# Swapping side chains on a nanobody against a KTSC domain-containing protein

The surface covered by this nanobody combined a largely hydrophobic loop, the side of a helix and an adjoining strand. It belonged to a KTSC domain-containing protein from a Chlorobiaceae bacterium. Nothing here was measured; structures and outcomes alike were computed.

Target sequence: MKIYMNFAVDSGIDAYDYGKDWVRVQFKDGEVYEYTNAGTAENIIEGMKTRALLGKDLQAFIDAHAQSLCSRRVG

Starting nanobody: QVQLQESGGGLVQAGDSLRLSCAASGRTSNILTMGWFRQAPGKEREFVAGIVWSDGSTHYADFVKGRFTISRDNVKNTVYLQMNSLKPEDTAVYYCAAVAAVDDSDKLDGDQYWGQGTQVTVSS

Folding the sequences together gives this model.
């Protein structure tokens, strides 16, 4: 897991990881959720990667697309 | 690949100021963000301040309360942390961090880079 820079400061996200077609997000409660292209559109996966790398707006992006996200708890 | 080198740390008295510098070298044209974290003994590393390179926006942790200012020099690929009104609780190792895009990607992809840290010690 990579440290989420959290430039927004009020984000509930601590860390992230990603691959070609998946993203994992670790929240402050320690839970880790995985999003894959099997259940979430590619453009949403890429939007999560971009925001994770920039360290801002990832939580807002997740919230805005909550109905289109399909997550699996992996930790 | 990006290398980060911090400087400017030291021992100072409460109320003093210090300016930390972080010089980036290597493939610096790919930098997306740069910022500062700190770690005091027995505590987890915590965010201090950051800059998004594309729009120049600055972001600060709440404990900063206007005492610290992050800035950059685009020509030198350097970020600075001006720390004013220092307190003993600011004693920590300060780490520079950067996120940079990976050159071999057809799409946005990146890595995190960390400096070795510079010690700041504030005595009463």
């Amino acid at each position: 897991m990579k440290i989420y820079m959290n430039f927004a400061v009020d984000s509930g996200i601590d860390a992230y990881d990603y691959g070609k077609d998946w993203v994992r997000v670790q929240f402050k409660d320690g839970e880790v959720y995985e999003y894959t292209n099997a259940g979430t559109a590619e453009n949403i996966i890429e939007g999560m990667k971009t925001r994770a790398l920039l360290g801002k707006d990832l939580q807002a992006f997740i919230d805005a697309h909550a109905q289109s996200l399909c997550s699996r708890r992996v930790g | 690949q990006v290398q980060l080198q911090e400087s400017g740390g030291g021992l100072v008295q409460a109320g003093d100021s210090l300016r930390l510098s972080c010089a980036a070298s290597g493939r610096t044209s790919n930098i997306l963000t740069m910022g500062w974290f700190r770690q005091a003994p027995g505590k987890e590393r915590e965010f201090v301040a950051g800059i998004v390179w594309s729009d120049g926006s600055t972001h600060y942790a709440d404990f900063v309360k206007g005492r610290f200012t992050i800035s950059r020099d685009n020509v030198k690929n350097t970020v600075y942390l001006q720390m004013n009104s220092l307190k003993p609780e600011d004693t920590a190792v300060y780490y520079c961090a950067a996120v940079a895009a990976v050159d071999d990607s057809d799409k946005l992809d990146g890595d995190q880079y960390w400096g070795q840290g510079t010690q700041v010690t504030v005595s009463s």

Numbering runs sequentially along each chain, not by an antibody scheme. At the start, framework residues Phe37, Phe47 and Trp114 covered target Ile3, Met5, Phe7 and Val9. Of the binding loops, CDR1 and CDR2 met target Phe7, while CDR3 reached the target's helix and Tyr18. Each mutant was compared with the parent, the best design so far, and every swap was in the binder.

## Gly110Glu

Gly110 in CDR3 hydrogen-bonded through its backbone to target Tyr18. The glutamate mutant showed reduced predicted binding. It could not be placed reliably; perhaps this position needed glycine's small size or flexibility.

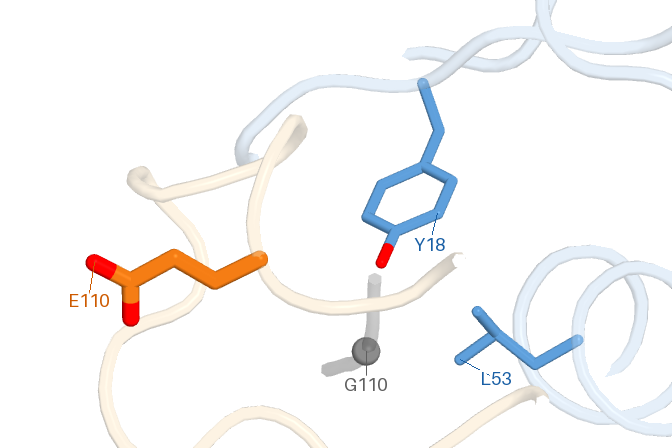
Gly110Glu overlaid on the parent's pose near target Tyr18 and Leu53, with old residues gray, new ones orange and the target's blue. Only one of the repeated predictions is pictured each time, with dashes for its possible hydrogen bonds; a bond that most other predictions lack is treated as absent in the text.

## Val99Asn

Val99 in CDR3 rested against target Met5 and Leu53. Compared with the parent, the asparagine mutant gained predicted affinity and became the new parent. Asn99 left Met5 but hydrogen-bonded to the Leu53 backbone, suggesting that a short amide suited this polar spot among hydrophobic side chains.

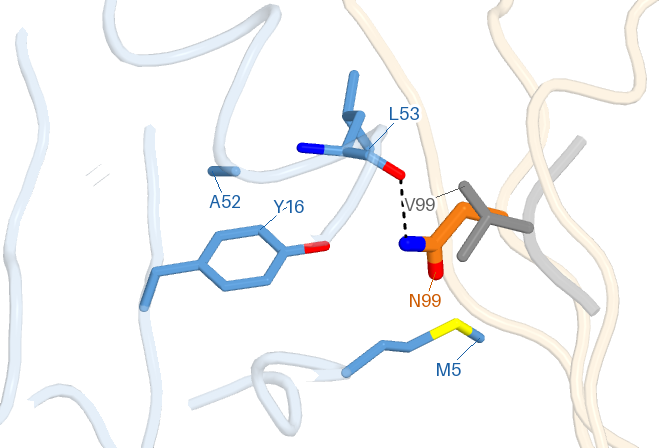
Val99Asn beside target Met5 and Leu53.

## Leu32Met + Val52Tyr + Asn99Ile + Asp109Ile

Leu32 (CDR1) and Asn99 contacted target Leu53, Val52 (CDR2) met target Phe7, and Asp109 (CDR3) grazed target Tyr18. The computed verdict on these swaps was detrimental. Met32 added target Leu54, and Tyr52 reached target Leu54 and Lys56. Ile99, however, could not keep asparagine's hydrogen bond, a loss that may have outweighed those gains.

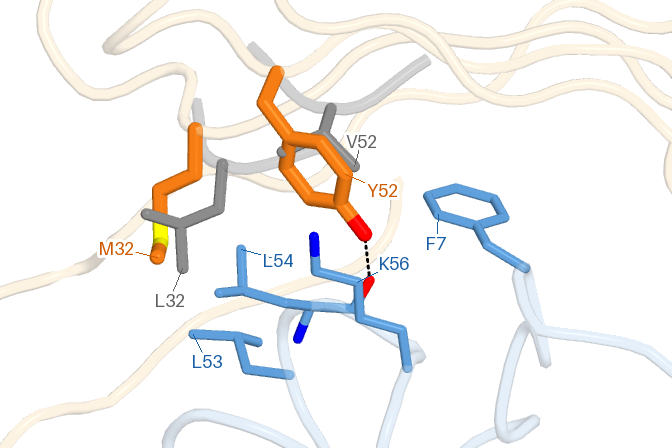
Val52Tyr and Leu32Met with target Phe7, Leu53, Leu54 and Lys56.

## Val52Phe + Asp55Ser + Asn99Thr + Lys107Glu

Val52 and Asn99 held target Phe7 and Leu53, Asp55 (CDR2) had no steady partner, and Lys107 (CDR3) formed a salt bridge with target Glu42. With these swaps, the binder was expected to attach less firmly. Its placement was uncertain. Glu107 might have repelled target Glu42 and Glu46, but that swap was never isolated.

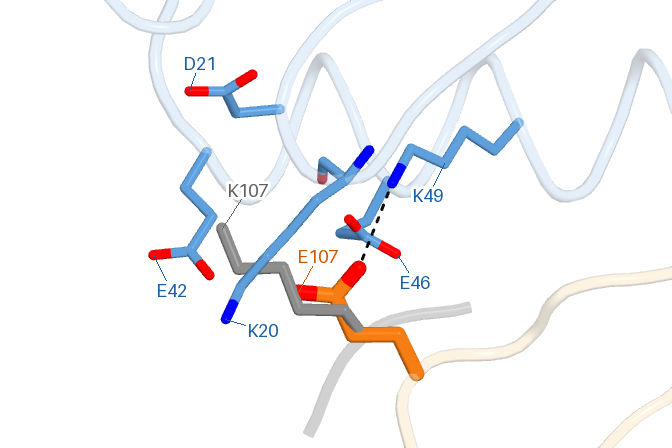
Lys107Glu near target Lys20, Glu42 and Glu46.

## Lys107Tyr

Besides its salt bridge, Lys107 lay against target Lys20 and Glu46. The modelled consequence of tyrosine was preserved binding, and the parent stayed. Tyr107 settled against target Gly19 and Lys20, so the salt bridge appeared replaceable.

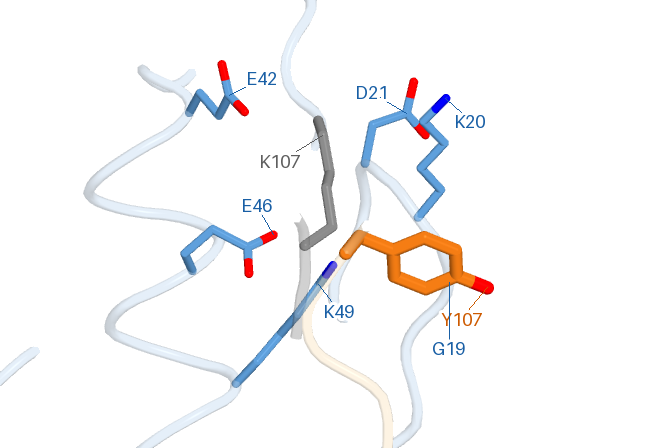
Lys107Tyr near target Gly19, Lys20 and Glu42.

## Leu32Arg + Ser57Arg + Ala97Asp + Asn99Lys

Leu32 and Asn99 touched target Leu53, while Ser57 (CDR2) and Ala97 (CDR3) brushed target Lys56 and Met5, respectively. This mutant was predicted to bind far less avidly than the parent. No dependable complex emerged, possibly because burying several charges on a hydrophobic patch was too costly.

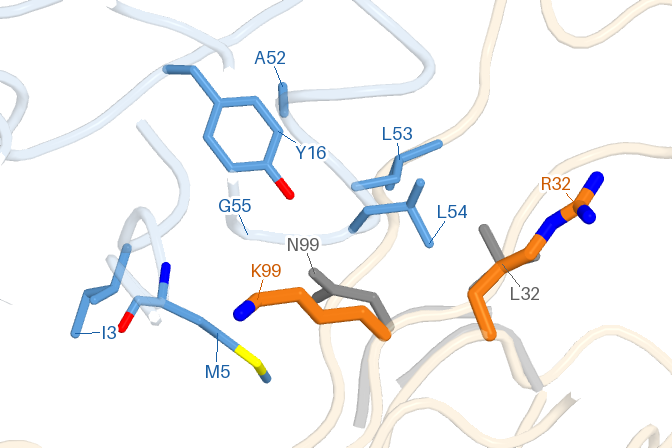
Asn99Lys and Leu32Arg overlaid on the parent's pose near target Met5, Leu53 and Leu54.

## Val52Ile + Asp55Gln + His59Ala + Asn99Met

Val52 and His59 in CDR2 pressed on target Phe7, Asp55 lacked a lasting contact, and Asn99 bonded to target Leu53. The mutant showed greatly reduced predicted binding. Its contacts were unresolved, though removing the histidine ring and asparagine amide could have loosened neighboring parts of the interface together.

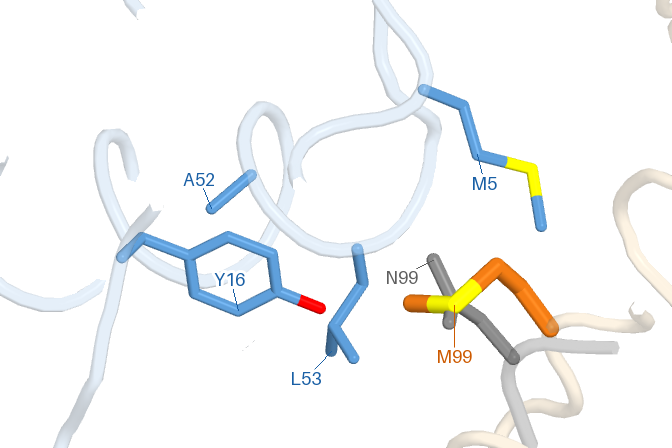
Asn99Met beside target Met5 and Leu53.

## Asp109Leu

Asp109 only skimmed target Tyr18. Relative to the parent, the leucine mutant showed essentially no change in predicted affinity and was not kept. Leu109 leaned on the tyrosine, apparently without net benefit.

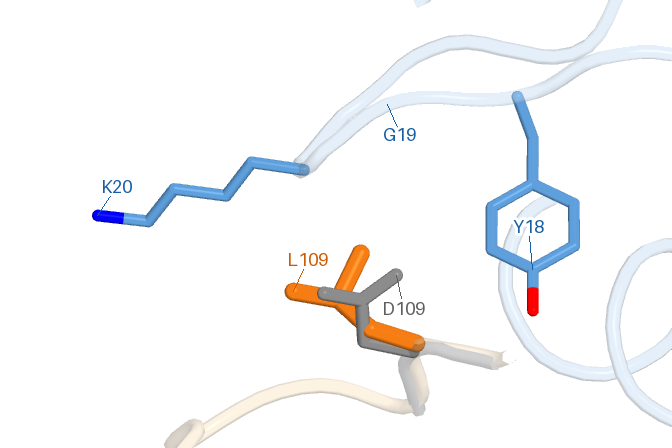
Asp109Leu near target Tyr18, Gly19 and Lys20.

## Asn99Glu

Asn99 offered its amide to the backbone of target Leu53. The prediction judged glutamate detrimental. The binder's position was unclear, but glutamate is longer, charged and unable to donate a hydrogen bond, any of which might explain the loss.

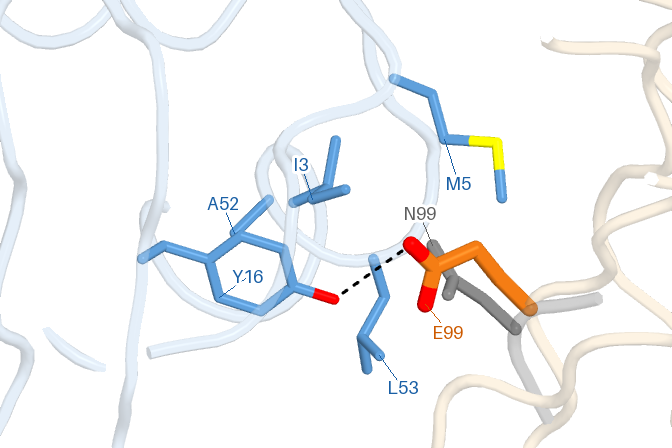
Asn99Glu near target Met5, Tyr16 and Leu53.

## Val52Tyr + Ser57Glu + Leu108Gln + Gln112Val

Val52 met target Phe7, and Ser57 grazed target Lys56. In CDR3, Leu108 lay along target Lys49, Thr50 and Leu53, and Gln112 bonded to target Ile3. Carrying these swaps, the binder was expected to attach far less firmly. No reliable arrangement was found; disturbing both the helix and loop contacts may have contributed.

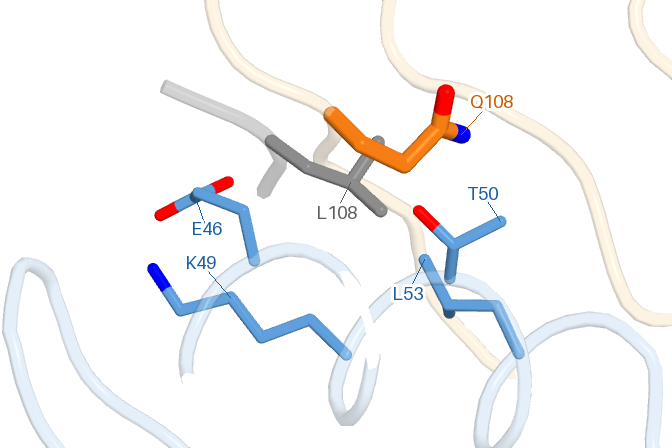
Leu108Gln beside target Glu46, Lys49, Thr50 and Leu53.

## Gln112Ala

Gln112 rested on target Lys2 and hydrogen-bonded to the backbone of target Ile3. The computed consequence of alanine was greatly weakened binding. This swap alone left the complex poorly defined, suggesting that glutamine's reach and amide anchored CDR3 near the target's N terminus.

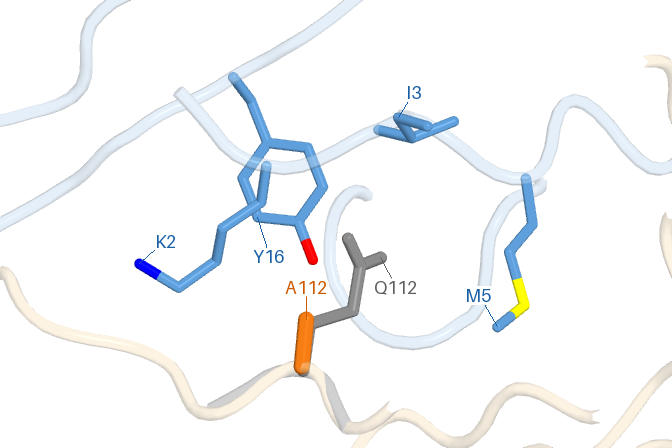
Gln112Ala overlaid on the parent's pose near target Lys2 and Ile3.

## Thr33Asn

Thr33 in CDR1 touched target Phe7 and Leu54. The asparagine mutant was predicted to bind more avidly than the parent and replaced it. Asn33 kept Phe7 and hydrogen-bonded to the backbone of target Leu53 and Leu54, which probably explained the gain. Meanwhile, binder Asn99 lost its own bond to Leu53, and Asp109 regained one to target Tyr18.

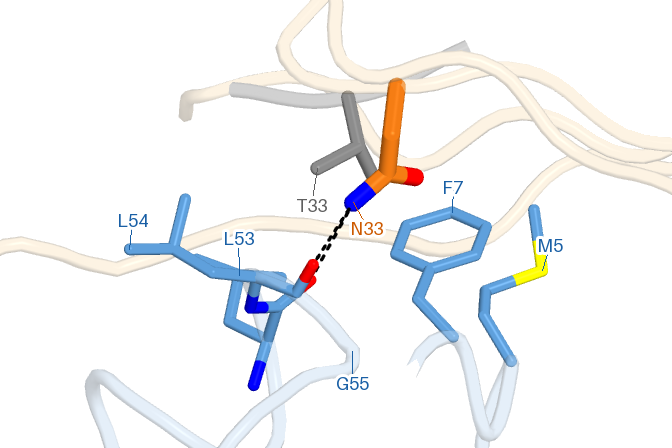
Thr33Asn with target Phe7, Leu53 and Leu54.

## Leu108Pro

Leu108 now covered target Leu53 and Leu54. The proline mutant showed reduced binding in the model. Pro108 merely brushed target Glu46, and binder Asp109 lost its bond to target Tyr18. In this parent, the shorter, rigid residue seemed to unsettle CDR3.

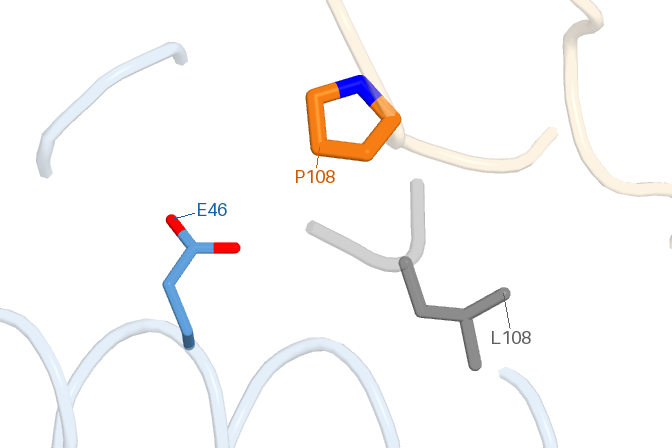
Leu108Pro near target Glu46, with the parent overlaid on the mutant's pose.

## Leu32Ile

Leu32 also lay against target Leu53 and Leu54. Compared with the parent, the isoleucine mutant had about the same predicted affinity and was not carried forward. Ile32 kept only Leu53, suggesting some tolerance for a different hydrophobic shape.

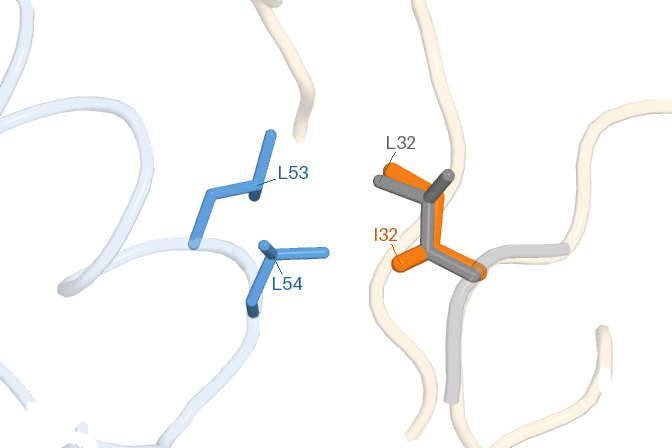
Leu32Ile beside target Leu53 and Leu54.

## Gly35Gln + Ile51Val + Leu108Gly + Asp109Gly

Gly35 (CDR1) and Ile51 (CDR2) lightly touched target Met5 and Phe7, respectively. Leu108 covered the target's helix leucines, and Asp109 bonded to target Tyr18. The modelled verdict was strongly detrimental. No trustworthy placement resulted. The new glycines may have slackened CDR3, or Gln35 may have crowded the interface.

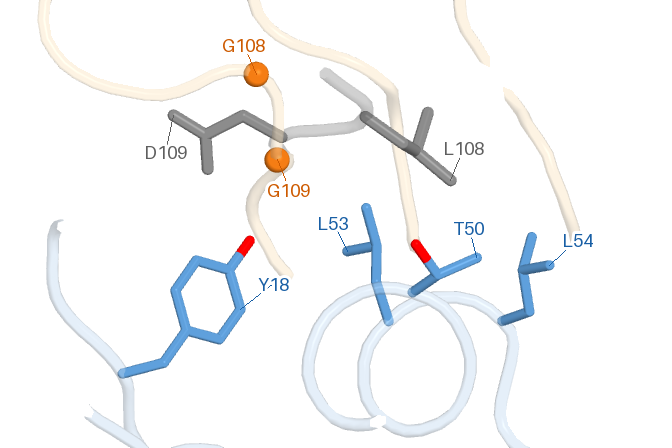
Leu108Gly and Asp109Gly overlaid on the parent's pose near target Tyr18, Leu53 and Leu54.

## Leu32Ile + Val52Ile + Leu108Pro + Asp111Tyr

Leu32 and Leu108 shared target Leu53 and Leu54, Val52 met target Phe7, and Asp111 (CDR3) had no steady partner. With these swaps, the binder was predicted to attach more firmly and became the parent.

Ile52 extended to target Leu54 and Lys56, and binder His59 also reached Lys56. Pro108 sat against target Glu46, Lys49 and Thr50, Ile32 kept both leucines, and Tyr111 made no lasting contact. Proline had hurt alone, and Ile52 had appeared in a losing mutant, so the benefit probably depended on the combination.

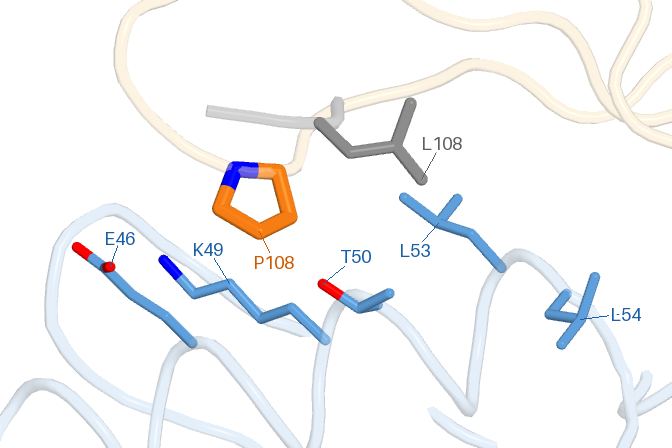
Leu108Pro with target Glu46, Lys49 and Thr50.

## The resulting design

The best design carried Leu32Ile + Thr33Asn + Val52Ile + Val99Asn + Leu108Pro + Asp111Tyr. Its predicted binding was far better than that of the starting nanobody, with moderate confidence in the interface.

Final nanobody: QVQLQESGGGLVQAGDSLRLSCAASGRTSNIINMGWFRQAPGKEREFVAGIIWSDGSTHYADFVKGRFTISRDNVKNTVYLQMNSLKPEDTAVYYCAANAAVDDSDKPDGYQYWGQGTQVTVSS

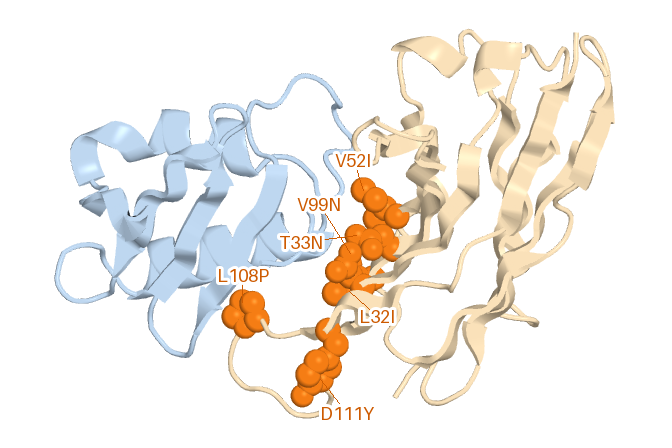
The final complex, with the target pale blue, the binder pale orange and swapped side chains as orange spheres.

## What this target wants from a binder

The predictions favored hydrophobic and aromatic cover for the target's Ile3, Met5, Phe7, Leu53 and Leu54. Binder Phe37, Phe47, Trp114 and His59 supplied rings, while positions 32 and 52 supplied branched aliphatic side chains.

They also favored neutral amides that could reach the target's backbone: Gln112 at target Ile3, and Asn33 at target Leu53 and Leu54. Asparagine was the preferred residue tried at binder position 99, although its direct contacts had faded by the end.

Elsewhere in CDR3, they favored keeping Gly110 beside target Tyr18 and a nonpolar residue at 108 against the helix, either leucine or, with its accompanying swaps, proline. Positions 107 and 109 were more forgiving, accepting tyrosine and leucine, respectively.

They disfavored trimming Gln112 and placing glutamate at 99 or 110. Clustered charges over the hydrophobic patch and extra glycines in CDR3 also looked worth avoiding, though that evidence came only from combined swaps.